Nanobody mutations against a DUF1491 family protein

The site on this DUF1491 family protein from Alphaproteobacteria posed a mixed chemical problem. A valine-rich strand offered nonpolar side chains and backbone hydrogen-bonding groups, while acidic and basic residues surrounded it. A nanobody had to cover the greasy middle and also accommodate the charges around it.

Target sequence: MSVKSHIWIAAYRKRCDLEALPCVVVRKGALDAGSIYICIRINDDQVWLMGPPAGPLLDDLGDRIFEPRFETAVPQGQIDDYLARQAGYDPDIWVLEVEDRDGKAFLR

Starting nanobody: QVQLVESGGGLVQAGGSLRLSCAASGFTGSIASMAWYRQAPGKEREWVAAIVVLTGRTKYADSVKGRFTISRDNAKNTVYLQMNSLKPEDTAVYYCYVDSDDDYWGQGTQVTVSA

Computed backbone of the complex, before any changes:
């Protein structure tokens, strides 16, 4: 059984806080099984959208895998449009935003 | 002692406008974001709009984009939802949500849009 979404998010936010990376819940999803999307914000024009993988949800160590939805960092507006469409298909998604100049936020 | 108090709901004819307010008090931690959700009878709660406090960025569900505006009073922990061009489909209980050291929800305010 994988870690419940809200528990993973709480741990991730704690890790961000310890490294002084602002991490905001923009959209609250389903506590147990809501898919998690994370915007890694370098600036308004360069944002990585990280989301669930096409394959297995967990790596060999039991950690969640996140994959970029775009091949590059893109402007925030493009990500907002994508997530609005995803929320139309799946209203249970979580959306987090993390400010990180390096564009990694422990996920890249 | 955290409290979120919504106000401004009511009955309005289609095409009309309402302005919702949510006054936040009793917070000891920083507020990261504020949002509005709504729930129509027999339906699941639906995200409507959010504002990120640090940056002031606003976000909207497709169903309300162009018609609703979320804003925040910088001097007070109060978030607003200006709802224009209201439709019967907007009929719901509207809930204020705050992301801080925990999740906080208001008690809700009823919005009814008649044909």
């Amino acid at each position: 059984m994988s870690v419940k979404s809200h528990i993973w998010i709480a741990a991730y936010r704690k890790r961000c806080d310890l490294e002084a990376l602002p991490c905001v819940v923009v959209r609250k999803g389903a506590l147990d099984a809501g898919s998690i999307y994370i915007c890694i914000r370098i600036n308004d024009d360069q944002v990585w959208l990280m989301g669930p993988p096409a394959g297995p949800l967990l790596d060999d160590l039991g950690d969640r895998i996140f994959e970029p939805r775009f091949e590059t960092a893109v402007p925030q507006g493009q990500i907002d449009d994508y997530l609005a469409r995803q929320a139309g298909y799946d209203p249970d998604i979580w959306v987090l935003e993390v400010e990180d100049r390096d564009g990694k936020a422990f996920l890249r | 002692q955290v409290q979120l108090v919504e106000s401004g709901g009511g009955l309005v004819q289609a095409g009309g406008s309402l302005r919702l307010s949510c006054a936040a008090s009793g917070f000891t931690g920083s507020i990261a974001s504020m949002a509005w959700y709504r729930q129509a009878p027999g339906k699941e709660r639906e995200w409507v709009a959010a504002i990120v406090v640090l940056t002031g960025r606003t976000k909207y569900a497709d169903s309300v984009k162009g018609r609703f505006t979320i804003s925040r009073d910088n001097a007070k922990n109060t978030v607003y939802l200006q709802m224009n061009s209201l439709k019967p489909e907007d009929t719901a209980v509207y809930y204020c949500y705050v992301d801080s050291d925990d999740d906080y929800w208001g008690q809700g305010t009823q919005v009814t849009v008649s044909a």

Residues were numbered sequentially along each chain, without an antibody numbering scheme. All structures and effects came from computational predictions, and none was measured. Each trial made one mutation in the working design, the best so far, and was compared with it.

Trial 1 made Ser33Thr in CDR1, where the serine hydrogen-bonded to the backbone of target Val25. Predicted binding was essentially unchanged. Threonine kept that bond, and its extra methyl apparently added little, so serine stayed.

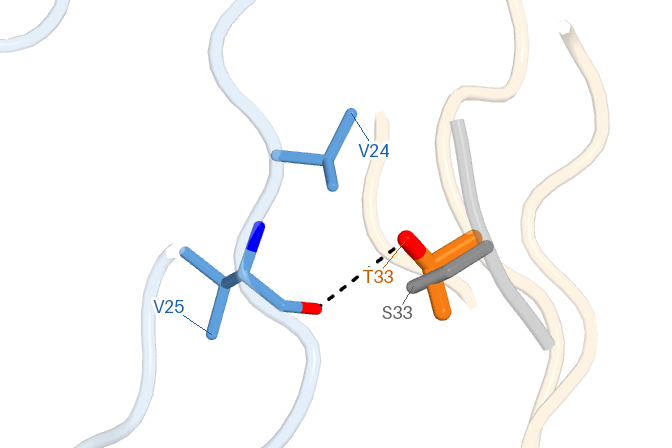
Ser33Thr beside target Val24 and Val25, with the old side chain gray, the new one orange and target residues blue. In every panel, a dashed line is a polar contact in that particular model; the text goes by what most predictions agree on, which may be fewer bonds.

Trial 2 tested Asp99Met in CDR3. The aspartate formed a salt bridge with target Arg13, lay against target Val25 and hydrogen-bonded to its backbone. Predicted binding was much weaker, and the complex could not be modelled with confidence. Methionine lacks the carboxylate, which probably cost it the polar contacts.

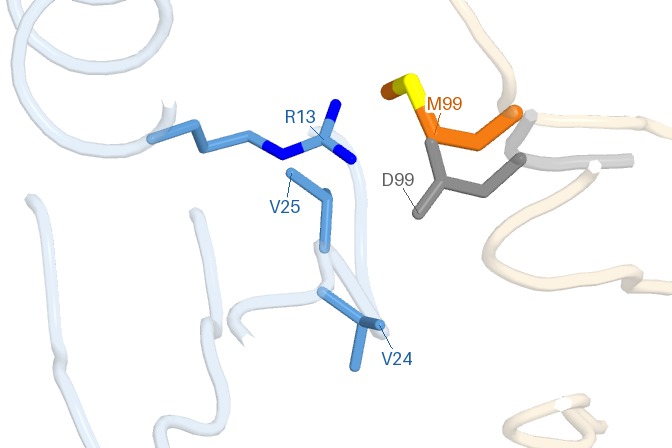
Asp99Met with target Arg13, Val24 and Val25.

In trial 3, Asp99Tyr replaced the same link to target Arg13 and Val25. This mutation was expected to reduce affinity sharply. No reliable binding arrangement emerged, suggesting that a hydroxyl on a bulky ring could not stand in for a compact acid.

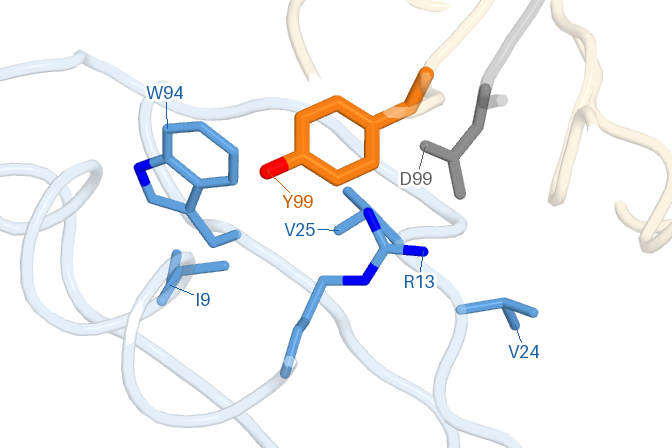
Asp99Tyr among target Ile9, Arg13, Val25 and Trp94.

Trial 4 turned to CDR2 with Arg57Gly. The arginine made salt bridges to target Glu97 and Glu99, but also pressed against the like-charged target Arg41. Predicted binding was far weaker, and the nanobody's placement became uncertain. Losing the whole side chain, and perhaps loosening the loop, may have outweighed any relief from repulsion.

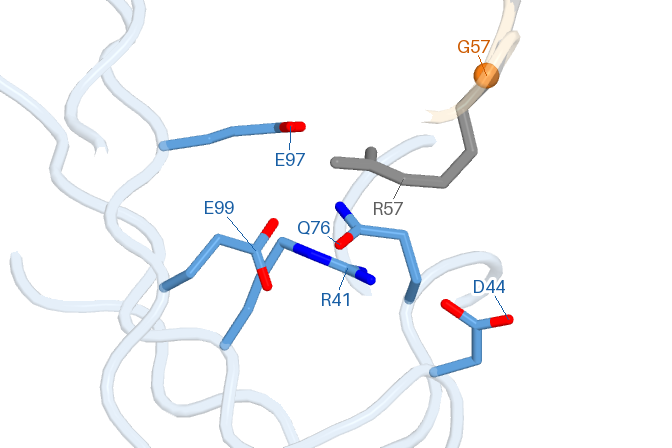
Arg57Gly overlaid on the earlier design's pose, near target Arg41, Glu97 and Glu99.

Trial 5, Arg57Phe, put an aromatic ring in place of that arginine between target Arg41 and the glutamates. A large reduction in affinity was expected. The model found no dependable fit, possibly because a nonpolar ring suited this charged patch poorly.

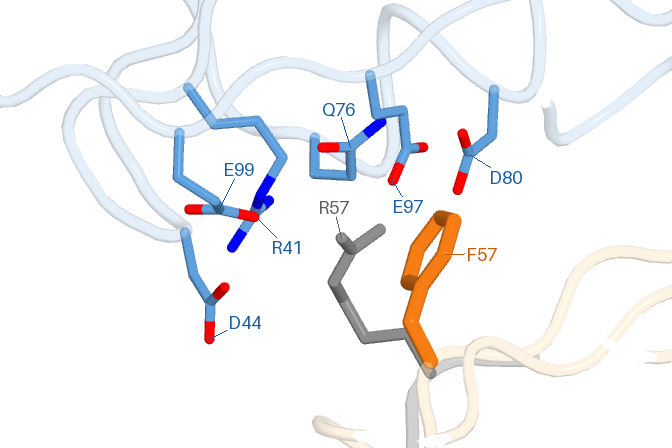
Arg57Phe overlaid on the earlier design's pose, near target Arg41, Asp44, Glu97 and Glu99.

Trial 6 made Tyr97Trp in CDR3, where the tyrosine only grazed target Val25 and Lys28. Predicted binding was stronger. Tryptophan lay against both residues, its larger ring probably reaching the valine and the hydrocarbon stem of the lysine more fully. Binder Glu44 also no longer sat near the like-charged target Asp92. Trp97 entered the working design.

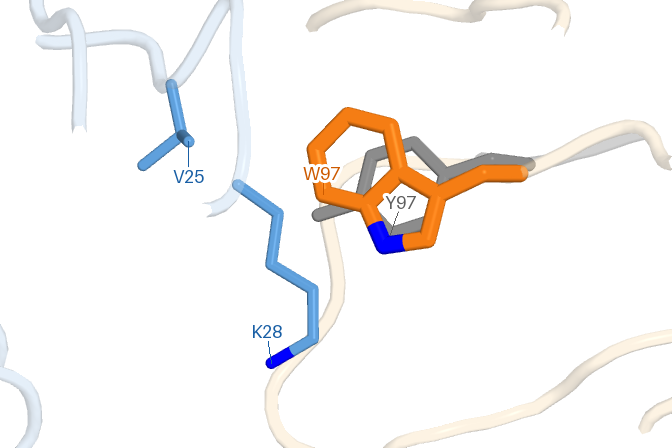
Tyr97Trp beside target Val25 and Lys28.

Trial 7 tested Arg57Asn. In the new working design, the arginine still leaned on target Arg41, but paired only with target Glu97. The mutation was expected to enhance affinity and was carried forward. Asparagine just brushed target Arg41 and Asp44, binder Lys59 settled against target Asp80, and binder Glu44 returned near target Asp92. A neutral amide may have relieved repulsion while keeping a polar side chain that glycine and phenylalanine lacked, although those had been tested before Trp97 was present.

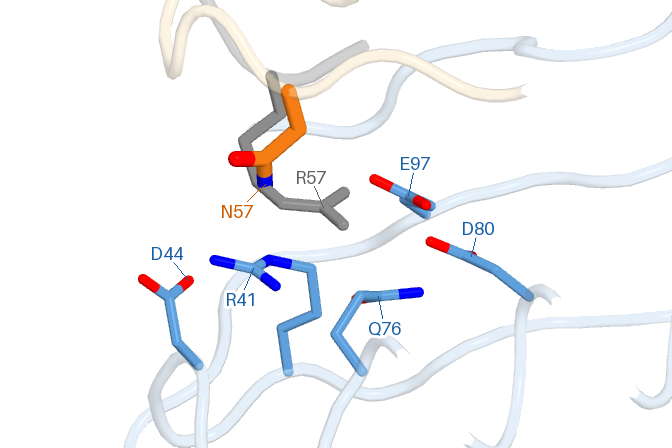
Arg57Asn with target Arg41, Asp44 and Glu97.

Trial 8 made Lys59Leu in CDR2. The lysine rested against target Val26 and Asp80 and formed salt bridges with target Asp80 and Glu97. Predicted binding was much weaker, with no trustworthy model of the complex. Leucine offered hydrocarbon for the valine but presumably left the acids without a partner.

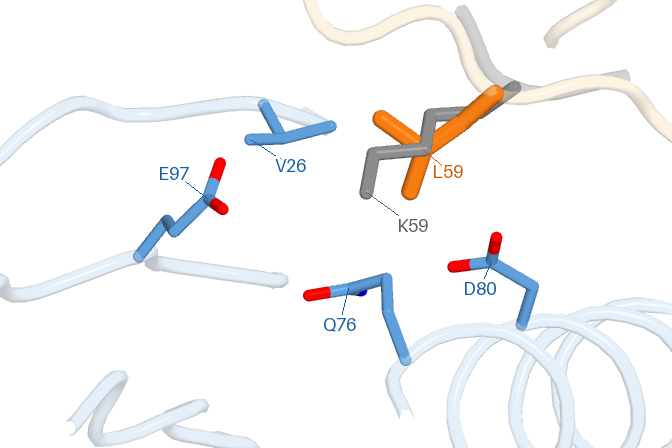
Lys59Leu with target Val26, Asp80 and Glu97.

In trial 9, Lys59His replaced the same partner of target Val26, Asp80 and Glu97. Histidine was expected to reduce affinity. It touched target Val26 and Gln76 and hydrogen-bonded to both acids. Binder Ala50 also met target Val26, binder Asn57 hydrogen-bonded to target Glu97, and binder Glu44 left target Asp92. Even so, a largely neutral ring seemed a poor substitute for a full positive charge.

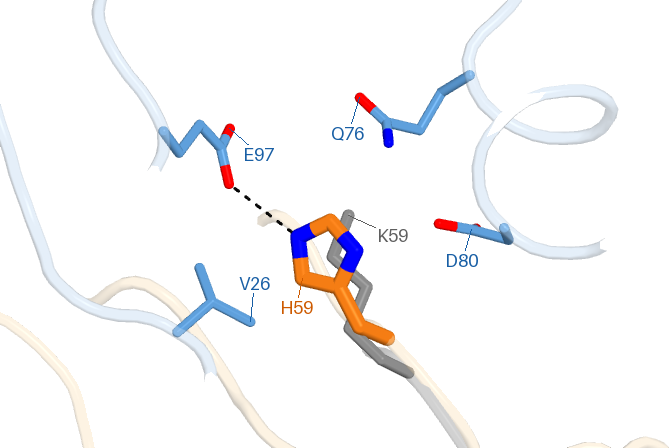
Lys59His with target Val26, Gln76, Asp80 and Glu97.

Trial 10 tried Lys59Phe, again removing the salt bridges to target Asp80 and Glu97. Predicted binding was weaker. The ring lay against target Val26 and Gln76, and binder Ala50 and Asn57 gained the same contacts as with histidine. Such packing may explain why both rings fared better than leucine, but the working design kept lysine.

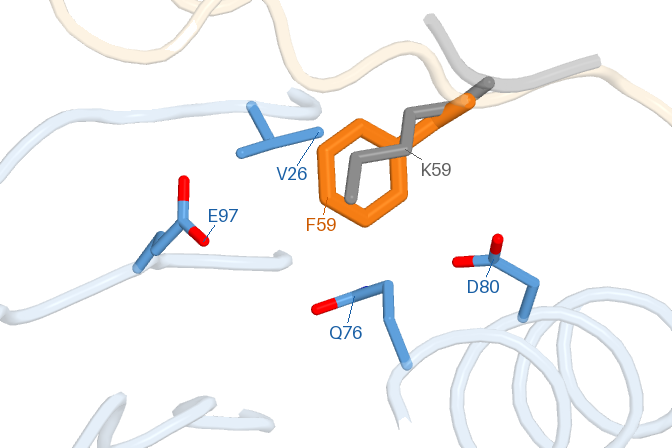
Lys59Phe with target Val26, Gln76, Asp80 and Glu97.

Trial 11 made Trp97Met, exchanging the CDR3 ring that covered target Val25 and Lys28. Affinity was expected to fall steeply, and the model could not place the nanobody securely. Since both tyrosine and tryptophan had supported a modelled complex, a broad, rigid ring probably mattered more than hydrophobicity alone.

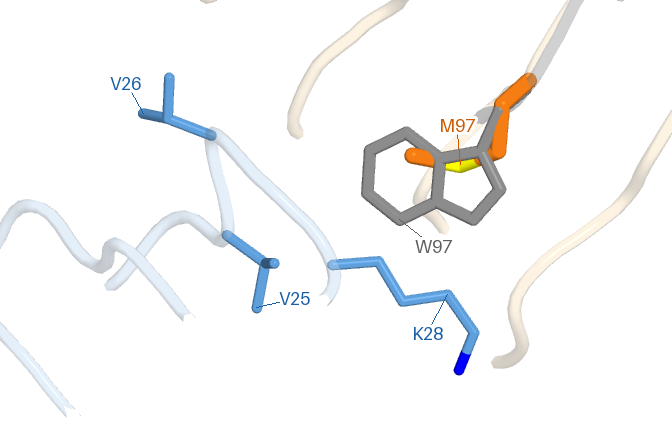
Trp97Met overlaid on the earlier design's pose, beside target Val25, Val26 and Lys28.

Trial 12, Ser33Ala, removed the CDR1 hydroxyl that bonded to the backbone of target Val25. Predicted binding was weaker. Alanine made only glancing contact with target Val24 and Val25. Together with the tolerance of threonine, this pointed to the hydroxyl as the useful feature.

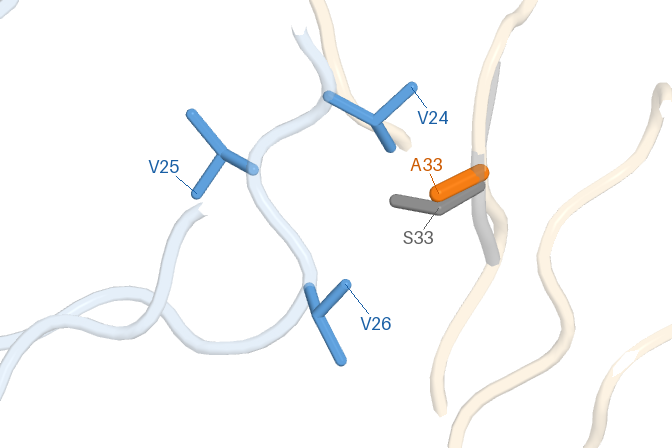
Ser33Ala with target Val24, Val25 and Val26.

Trial 13 made Ala32Leu in CDR1, where the alanine sat against target Val24. Predicted binding was much stronger. Leucine touched the same valine, and binder Leu54 gained contact with target Glu99. The longer side chain may have buried more nonpolar surface, though the contacts alone did not explain so large a gain. Leu32 joined the working design.

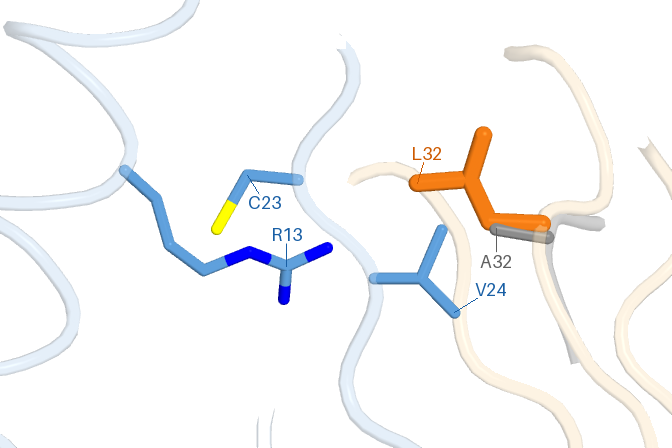
Ala32Leu with target Arg13, Cys23 and Val24.

Trial 14 tested Leu32Val at that contact with target Val24. The mutation was expected to reduce affinity greatly, and it yielded no credible complex. Size alone was an unlikely cause, because the smaller alanine had been accommodated. Valine's branching next to the backbone may have crowded the contact or distorted the loop.

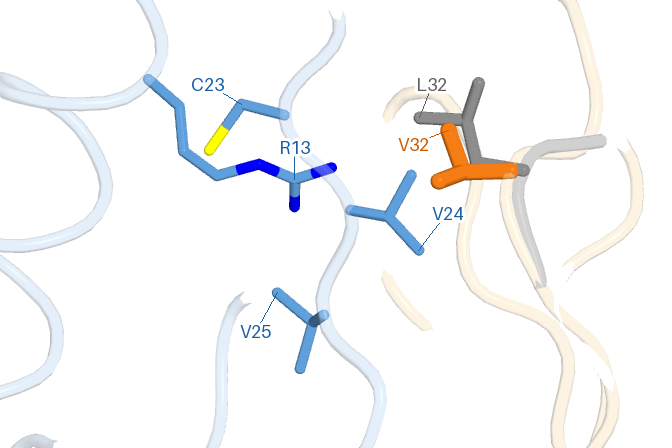
Leu32Val overlaid on the earlier design's pose, near target Cys23, Val24 and Val25.

Trial 15 returned to CDR3 with Asp99Ser, where the aspartate still engaged target Arg13 and Val25. Predicted binding was far weaker, and the binding geometry was unresolved. A small, polar side chain was apparently insufficient without the aspartate's charge and reach.

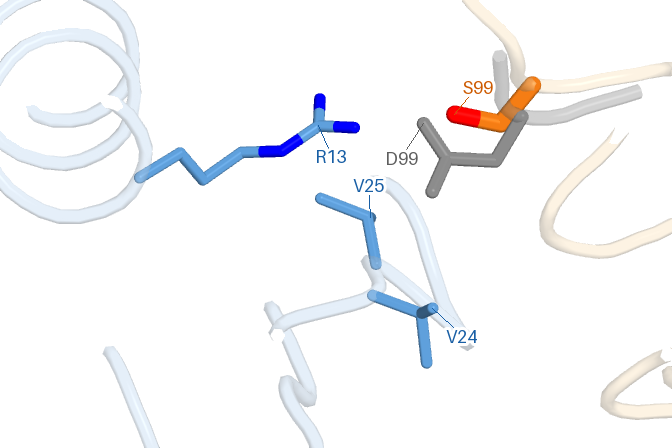
Asp99Ser with target Arg13, Val24 and Val25.

Trial 16 made Val52Phe in CDR2, where the valine now only skimmed target Val24, Val26 and Glu97. A marked reduction in affinity was expected. No convincing arrangement was found, perhaps because the light contact left too little room for a ring.

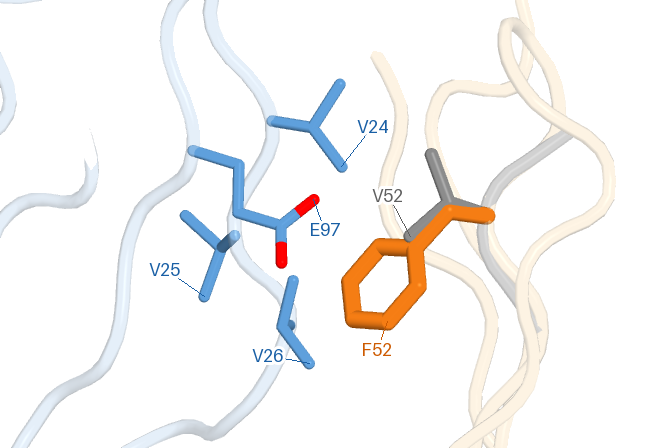
Val52Phe overlaid on the earlier design's pose, near target Val24, Val26 and Glu97.

In trial 17, Asp99Leu replaced the acid bonded to target Arg13 and the Val25 backbone. Predicted binding again became much weaker, and the model of the complex was unreliable. Leucine branches like aspartate, so shape without polar groups seemed inadequate.

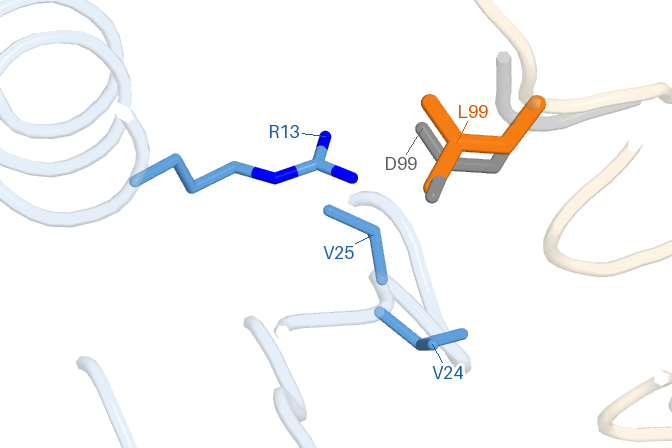
Asp99Leu overlaid on the earlier design's pose, near target Arg13, Val24 and Val25.

Trial 18 tested Asp99Asn, exchanging the carboxylate at target Arg13 and Val25 for an amide. This was expected to reduce affinity substantially. Asparagine kept the contact with Val25 and the bond to its backbone, and binder Trp97 additionally met target Val26. The salt bridge to Arg13, however, became a hydrogen bond. With shape so nearly preserved, this was the clearest sign that the negative charge mattered.

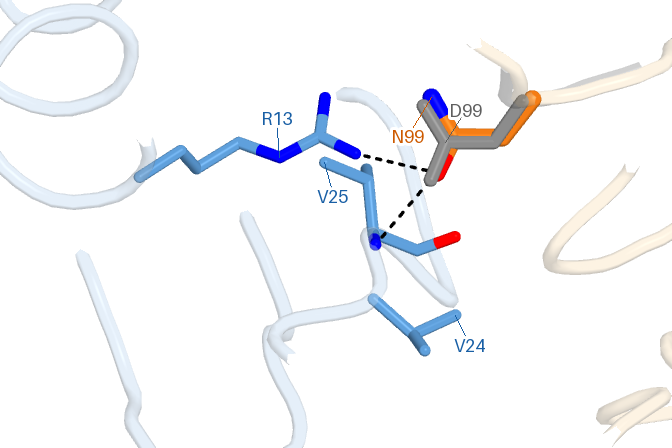
Asp99Asn with target Arg13, Val24 and Val25.

Trial 19 made Val52Leu, enlarging the CDR2 residue that lightly touched target Val24, Val26 and Glu97. Predicted binding was much weaker. Leucine pressed against both valines, but binder Leu54 lost its contact with target Glu99. As with phenylalanine, added bulk may have displaced the loop, so Val52 stayed.

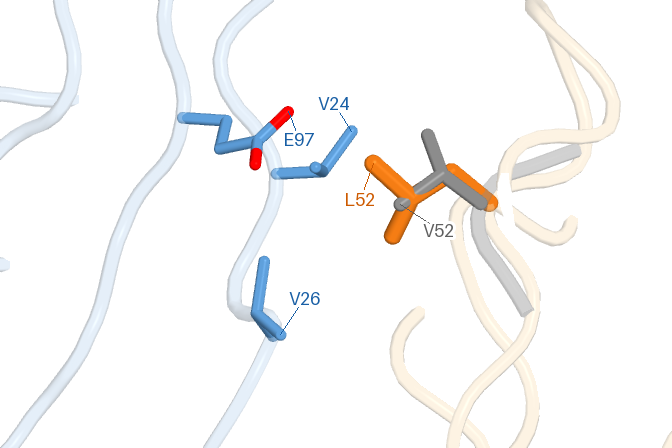
Val52Leu with target Val24, Val26 and Glu97.

The best design overall carried Ala32Leu, Arg57Asn and Tyr97Trp. Its interface was modelled with confidence, and its predicted binding was much stronger than that of the starting nanobody.

Final nanobody: QVQLVESGGGLVQAGGSLRLSCAASGFTGSILSMAWYRQAPGKEREWVAAIVVLTGNTKYADSVKGRFTISRDNAKNTVYLQMNSLKPEDTAVYYCWVDSDDDYWGQGTQVTVSA

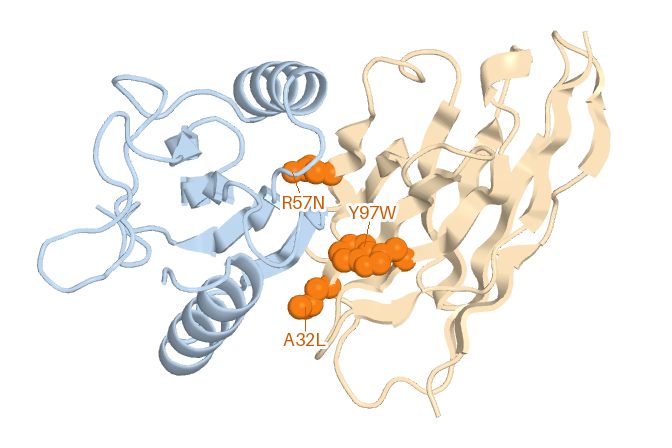
The whole final complex, with the target pale blue, the binder pale orange and side chains that differ from the start as orange spheres.

Along the target's valine-rich strand, the predictions favored leucine at binder position 32 against Val24, a hydroxyl at 33 for the Val25 backbone, and tryptophan at 97 over Val25 and Lys28. Around it they favored complementary charges, with binder Asp99 facing target Arg13 and binder Lys59 facing target Asp80 and Glu97. Near target Arg41, neutral, polar asparagine was preferred at binder position 57.

Other contacts supported the modelled interface but were never varied. Binder Tyr37 bonded to the backbone of target Lys28, and binder Trp47 engaged target Val26 and Arg27. Binder Leu54 touched target Pro22 and Glu99, while binder Lys65 and Asp103 paired with target Asp81 and Lys28, respectively.

The predictions argued against removing the charge at binder position 59 or 99, or the hydroxyl at 33. They also disfavored valine at 32, glycine or phenylalanine at 57, methionine at 97 and side chains larger than valine at 52.